The target was the bacterial large ribosomal subunit protein uL22. Its site was a strongly basic surface formed by helices and their adjoining loops, with some hydrophobic side chains among the arginines and lysines.

Target sequence: MISKAILRYTMVSPRKVRQVINLVRGRDVLEALSVLHNIKRGARVQVENVLKSAVNNAVKKYPDIRQKDLYISNIAADDGPTLKRFKAAAMGRAVRIRKRTSHILIELDKR

Starting design, an 84-residue minibinder: SDEELARLQNELLDLIEEAMEENGFSPETIRESIEQLRSKMAARDIDALLDAVASLLEQMKGAEKMSRIANVLDEIMDADDEDD

This is the structural model for those sequences.
């Protein structure tokens, strides 16, 4: 393992995260970034940010490392807590709604 | 709506078929894979559908096609959540 990054308590459901991470699991970082860049929906922003953080951590730790030599060696989504939120409803009232959260882990290695 | 879900499901199948053809899969493998995806759609088993699509995409290249598939899957997940 060359580097890792973790994003905890992100406000996107684990199902949405798993859909995105399954697209990039085991791919080279450059390919994964290309796939993520064109996704317009879902958990793309969260997964892309974690991936970019893992790449930055790798470059900090090993300044001679090239992004083109990195691949995603491990990627996982865990369920976070379900948060309670309020949404406006009729007659000036608020309704309580549930917001699912996720924890996202990315580990990079060199090929 | 059911009409929107059906449209999204058909779009997904067309994209996957095209991606498989571009990646050199045999017509028999493509037909079998599409049939399995249709079965998971009919059963409303969204998690099984997502897993099956992910397994197919692991064998493929083509960032643009994969991104389009991801966007349609996300819309399908939103439509499924509205029905629950």
């Amino acid at each position: 393992m060359i580097s890792k990054a973790i994003l905890r308590y992100t406000m996107v459901s684990p199902r949405k995260v798993r859909q995105v991470i399954n697209l990039v699991r085991g791919r080279d970082v450059l390919e994964a970034l290309s796939v993520l860049h064109n996704i317009k929906r879902g958990a793309r922003v969260q997964v892309e940010n974690v991936l970019k953080s893992a790449v930055n951590n790798a470059v900090k730790k090993y300044p001679d490392i090239r992004q083109k030599d990195l691949y995603i060696s491990n990627i996982a989504a865990d369920d976070g807590p379900t948060l309670k939120r309020f949404k406006a409803a009729a007659m000036g009232r608020a309704v309580r709604i549930r917001k699912r959260t996720s924890h996202i882990l990315i580990e990079l290695d060199k090929r | 709506s059911d009409e929107e879900l059906a449209r999204l499901q058909n779009e997904l199948l067309d994209l996957i078929e095209e991606a498989m053809e571009e990646n050199g899969f045999s017509p028999e493998t493509i037909r079998e894979s599409i049939e399995q995806l249709r079965s998971k759609m009919a059963a409303r088993d969204i998690d099984a559908l997502l897993d099956a699509v992910a397994s197919l995409l692991e064998q493929m290249k083509g960032a643009e096609k994969m991104s389009r598939i991801a966007n349609v899957l996300d819309e399908i997940m939103d439509a499924d959540d509205e029905d629950d």

Nothing was measured in a lab, as the structures and the effect of each change all came from computer prediction. The binder's third and fourth helices faced the target from Arg15 to Arg41. Each mutant was made from the best design so far, called the parent, and compared with it.

E75D reduced predicted binding. The binder's Glu75, in the fourth helix, had rested against target Arg41. Aspartate kept the charge on a side chain one carbon shorter, yet the mutant could not be placed on the target with confidence. Length apparently mattered here, and the starting design remained the parent.

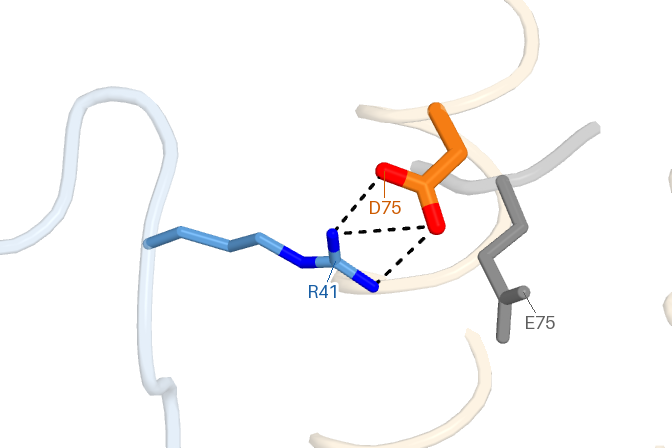
E75D beside target Arg41, with the old side chain in gray, the new one in orange and target residues in blue. These views use one predicted model apiece and draw its polar contacts as dashes; some don't hold up in repeat predictions, and the text doesn't count them.

With L50A, predicted affinity fell sharply. Leu50, in the binder's third helix, had lain against target Arg15, whose side chain has a nonpolar stem beneath its charged tip. Alanine was probably too small to provide that support, and no reliable complex emerged.

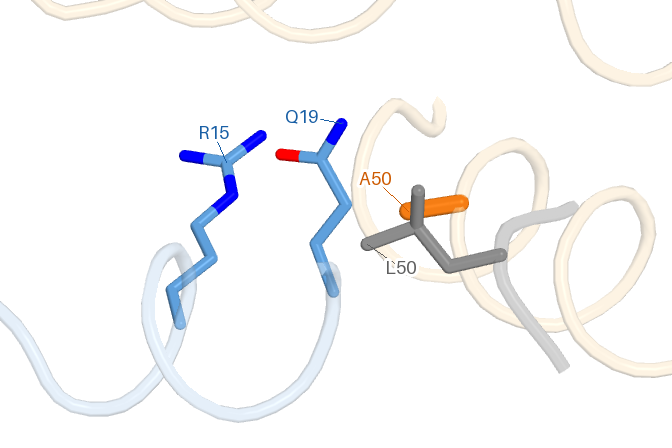
L50A with target Arg15 and Gln19.

D78N made predicted binding much weaker. From the fourth helix, the binder's Asp78 had formed salt bridges with target Lys16 and Arg41. Asparagine has nearly the same shape but no charge, so the uncertain placement of this mutant suggested that the negative charge was needed.

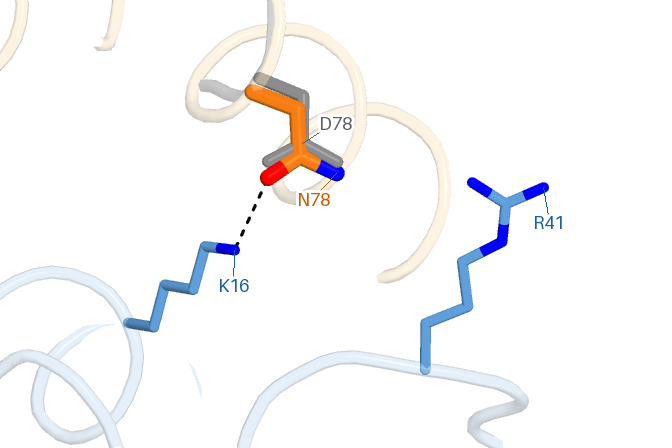
D78N with target Lys16 and Arg41.

The D74S mutant was far less likely to bind, by the model. Asp74, a helical turn before Asp78 in the binder, had both nestled against target Lys16 and Arg41 and paired with their charges. A small, neutral serine could not supply those salt bridges, which may be why no convincing binding mode was found.

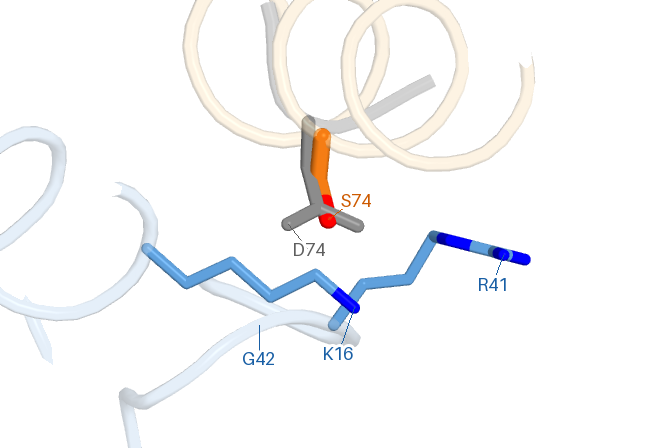
D74S with target Lys16, Arg41 and Gly42.

A63D greatly reduced predicted binding. Ala63, early in the binder's fourth helix, had sat against target Ser34 and Val35. The mutant's position was unresolved, but aspartate would have crowded a charge against the valine and near target Glu31. An overall positive target did not seem to welcome acid everywhere.

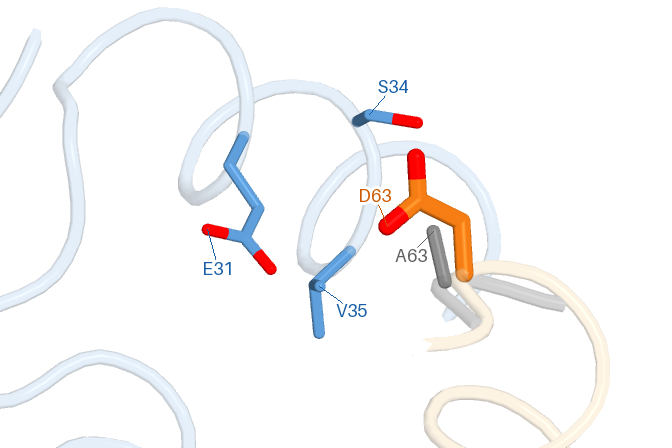
A63D laid onto the parent's pose, with target Glu31, Ser34 and Val35.

Predicted affinity dropped steeply with D74E. Glutamate preserved the charge with which the binder's Asp74 had engaged target Lys16 and Arg41, but carried it farther from the helix, and the docking became unreliable. Taken with the serine result, this pointed to a need for both the charge and the short reach of aspartate.

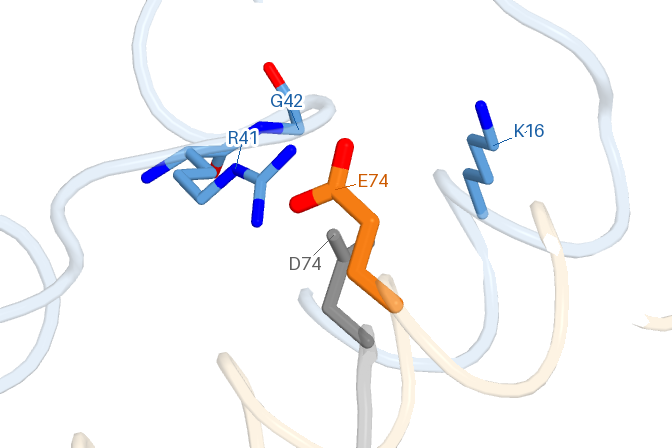
D74E with target Lys16, Arg41 and Gly42.

For A63Y, predicted binding was much weaker. A large aromatic ring replaced the binder methyl group that had met target Ser34 and Val35, and the model no longer settled on an arrangement. Tyrosine and aspartate differ in chemistry but are both bigger than alanine, so lack of room was the simplest shared explanation.

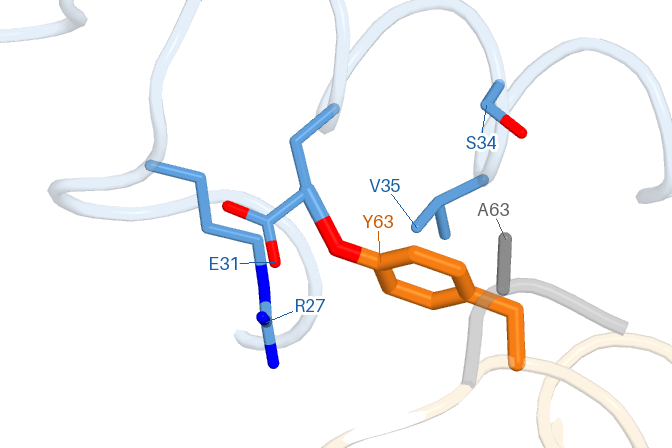
A63Y with target Arg27, Glu31, Ser34 and Val35.

A70P left the binder far less likely to bind, by the model. Ala70, midway along its fourth helix, had touched target Ile39 and made a backbone hydrogen bond with target Gln19. Proline lacks an amide hydrogen and tends to kink helices, so it may have distorted the main binding helix. No trustworthy pose was obtained.

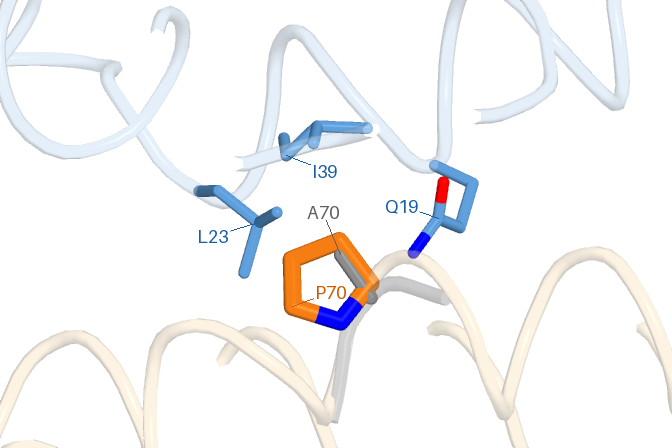
A70P laid onto the parent's pose, with target Gln19, Leu23 and Ile39.

L73R brought a large fall in predicted affinity. Leu73, in the binder's fourth helix, had leaned on target Gln19, near the hydrophobic Val20 and Leu23. The mutant could not be docked with any certainty. Arginine probably suited neither these nonpolar neighbors nor the positive charge of the wider site.

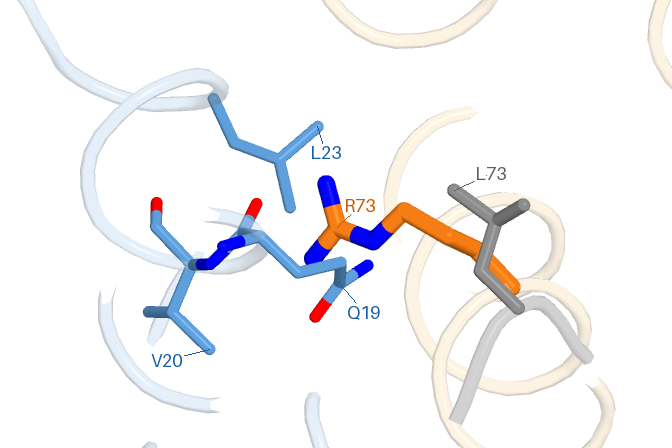
L73R laid onto the parent's pose, with target Gln19, Val20 and Leu23.

Predicted binding was heavily reduced by D81L. Near the end of the binder's fourth helix, Asp81 had formed a salt bridge with target Arg15. Leucine could not pair with that charge, and the complex was left in doubt. The binder's Asp47 and Asp80, which had also paired with Arg15, apparently could not compensate.

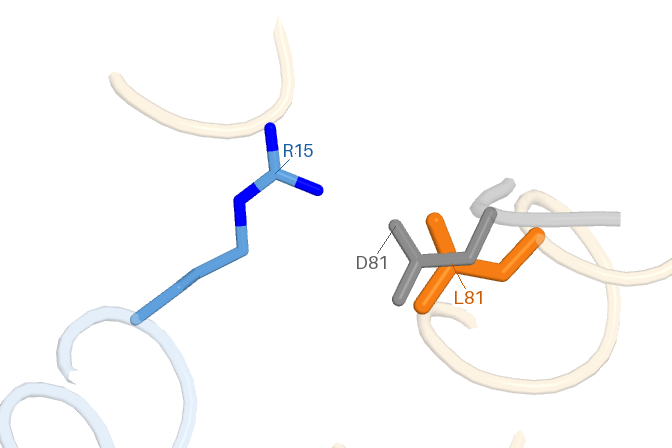
D81L laid onto the parent's pose, with target Arg15.

D78E gave much weaker predicted binding. The binder kept a negative charge where Asp78 had bridged target Lys16 and Arg41, but the longer side chain yielded no dependable structure of the complex. With asparagine also disfavored, position 78 seemed to need its charge at a particular distance from the helix.

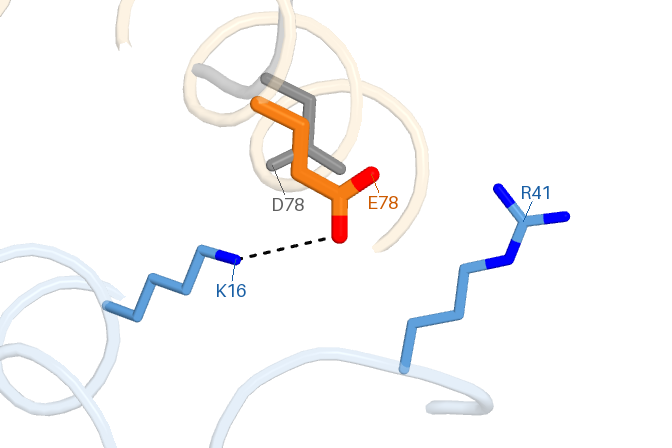
D78E with target Lys16 and Arg41.

S67A improved predicted binding. Ser67, in the binder's fourth helix, had hydrogen-bonded to the backbone of target Val35 and touched Asn38. Alanine gave up the hydrogen bond, stayed against Asn38 and also met target Ile39. A methyl group probably suited the isoleucine better than a hydroxyl did, and alanine also favors helix formation. This mutant became the parent.

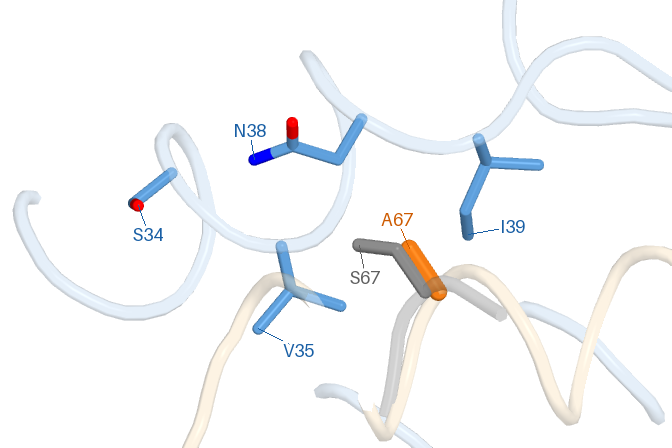
S67A with target Ser34, Val35, Asn38 and Ile39.

With N71D, predicted affinity rose sharply. In the parent's fourth helix, Asn71 had lain against the target loop residues Lys40 and Arg41 and hydrogen-bonded to their backbone. Aspartate kept these interactions and added contact with target Ile39. No new salt bridge appeared, but a carboxylate is a strong acceptor for backbone amides and would complement the loop's positive charge, which may explain the gain. The parent now carried S67A+N71D.

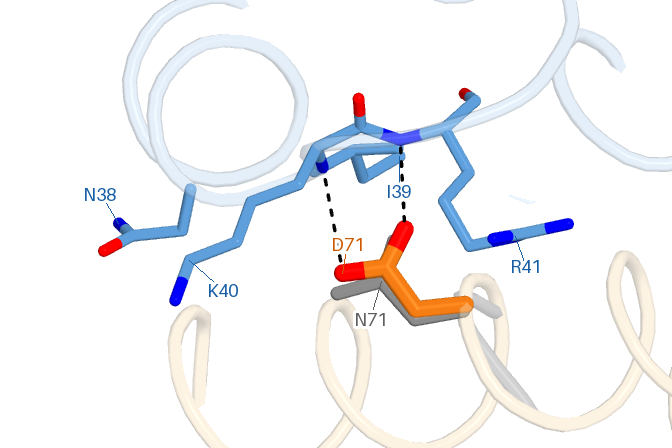
N71D with target Asn38, Ile39, Lys40 and Arg41.

D74E, repeated on this parent, was far less likely to bind, by the model. The binder's Asp74 had still been salt-bridged to target Lys16 and Arg41, and lengthening it again left the placement uncertain. The changes at positions 67 and 71 had evidently not relaxed the preference for the shorter acid.

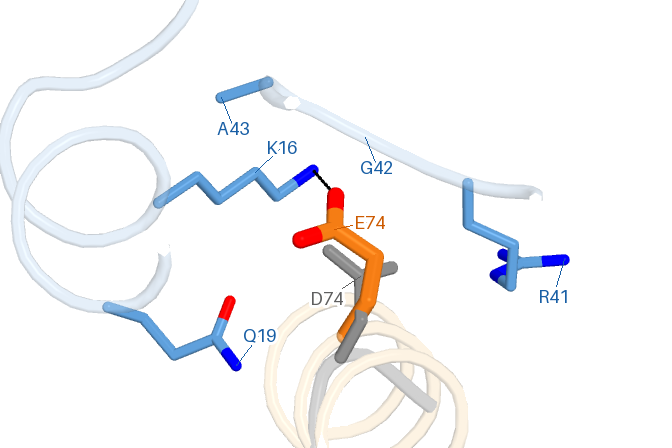
D74E with target Lys16, Gln19, Arg41, Gly42 and Ala43.

I46E weakened predicted binding greatly. Ile46, in the parent's third helix, had been in contact with target Arg15. Glutamate could in principle pair with an arginine, but no credible complex resulted. As at Leu50, the binder may have needed hydrophobic bulk here, especially with several of its acids already gathered around Arg15.

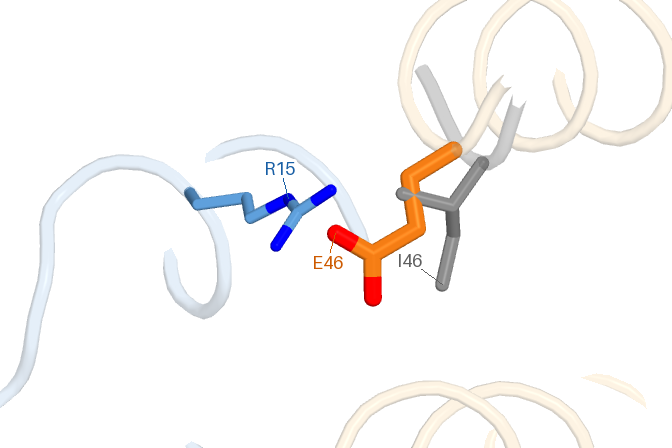
I46E laid onto the parent's pose, with target Arg15.

Predicted affinity fell a long way with M77D. Met77, in the binder's fourth helix, had been tucked against target Arg15, Lys16 and Gln19. Aspartate replaced that packing with salt bridges to Arg15 and Lys16 and a hydrogen bond to Gln19. Elsewhere, the binder's Leu50 gained contact with Gln19 as Leu73 lost it, and Glu75 gained a salt bridge to target Arg41. The new polar interactions apparently did not repay the loss of nonpolar surface and the cost of stripping water from a charge.

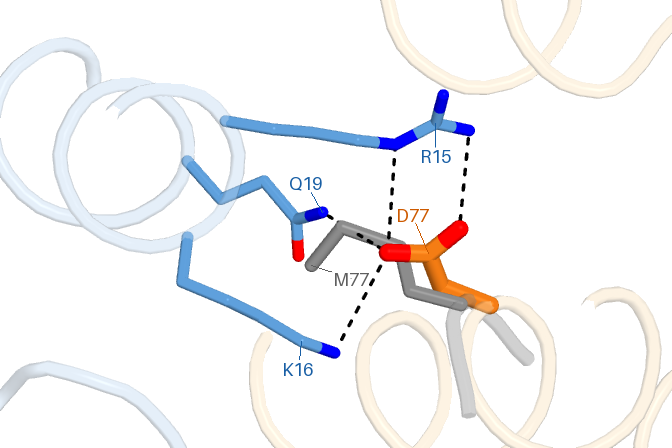
M77D with target Arg15, Lys16 and Gln19.

M66I made predicted binding stronger. In the parent's fourth helix, Met66 had touched target Arg27, whereas isoleucine sat against target Val35. The binder's Ala70 also recovered the backbone hydrogen bond to target Gln19 seen in the starting design. A compact, branched side chain against the valine may have seated the helix better. The change was kept, giving a parent with M66I+S67A+N71D.

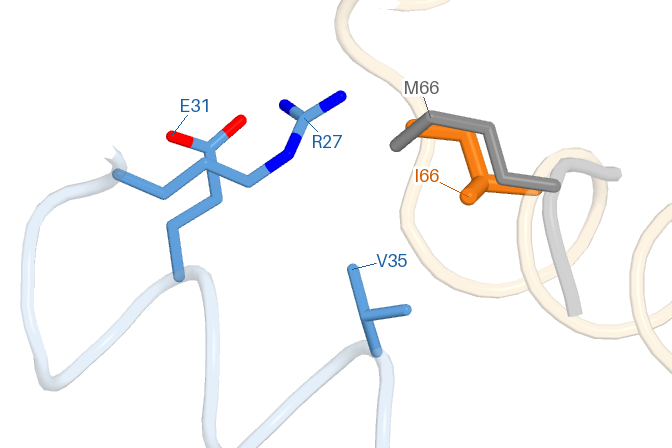
M66I with target Arg27, Glu31 and Val35.

M77I left predicted binding essentially unchanged. Isoleucine maintained the binder's contact with target Lys16 and Gln19 but lost the one methionine had made with Arg15. Set beside the aspartate result, this suggested that hydrophobic character mattered more at position 77 than exact shape. The parent kept Met77.

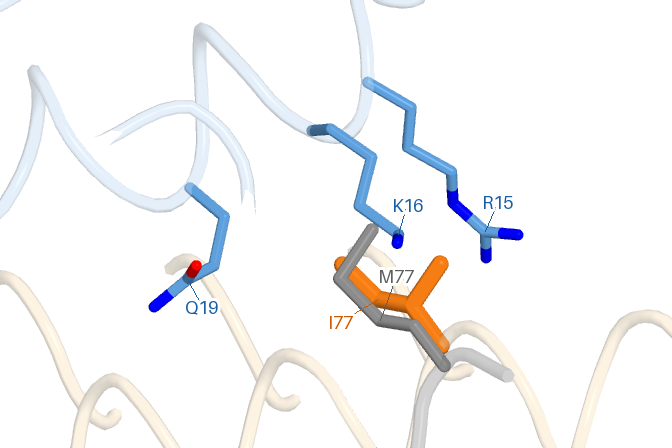
M77I with target Arg15, Lys16 and Gln19.

When E75D was made on this parent, predicted binding was reduced. Like Glu75, the binder's new aspartate touched target Arg41, and it added a salt bridge to it. However, the binder's Asp74 and Asp78 lost their own salt bridges to that arginine. The shorter acid seemed to draw Arg41 away from more useful partners, which might also account for the earlier E75D result. The change was dropped.

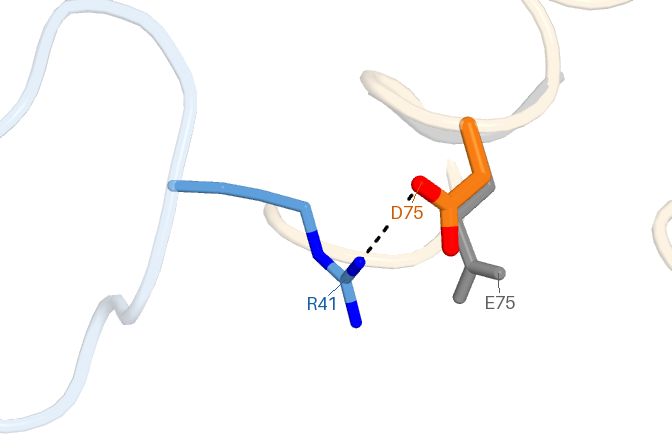
E75D with target Arg41.

The best design overall was M66I+S67A+N71D. Its predicted binding was much stronger than that of the starting design, and its interface was modelled with confidence.

Final sequence: SDEELARLQNELLDLIEEAMEENGFSPETIRESIEQLRSKMAARDIDALLDAVASLLEQMKGAEKIARIADVLDEIMDADDEDD

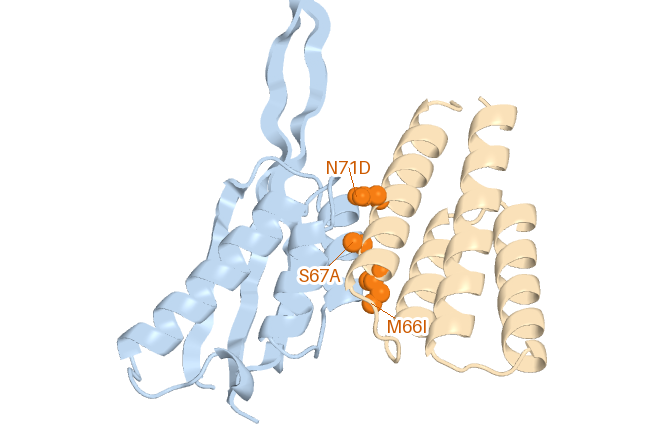
The whole final complex, with the target in pale blue, the binder in pale orange and the side chains that differ from the start as orange spheres.

The predictions favored a binder whose fourth helix carried precisely placed acids toward the target's basic residues. On the binder, that meant aspartate at 74 and 78 for target Lys16 and Arg41, at 81 for Arg15, and at 71 for the backbone of the Lys40 and Arg41 loop, with the longer glutamate at 75. Binder Asp47 and Asp80 also paired with Arg15, though neither was varied.

Alongside these acids, the predictions favored nonpolar side chains matched to the available space. Binder alanines at 63, 67 and 70 and isoleucine at 66 covered the target patch of Ser34, Val35, Asn38 and Ile39. Larger hydrophobic residues suited the region around target Arg15, Lys16 and Gln19, namely Ile46, Leu50, Leu73 and methionine or isoleucine at 77 of the binder.

The changes to avoid, by the same predictions, were neutralizing the acids at 74, 78 or 81, swapping aspartate and glutamate at 74, 75 or 78, enlarging Ala63, shrinking Leu50 and putting proline at 70. Charges at 46, 63, 73 or 77 were also disfavored, even when, as at 77, they formed new salt bridges.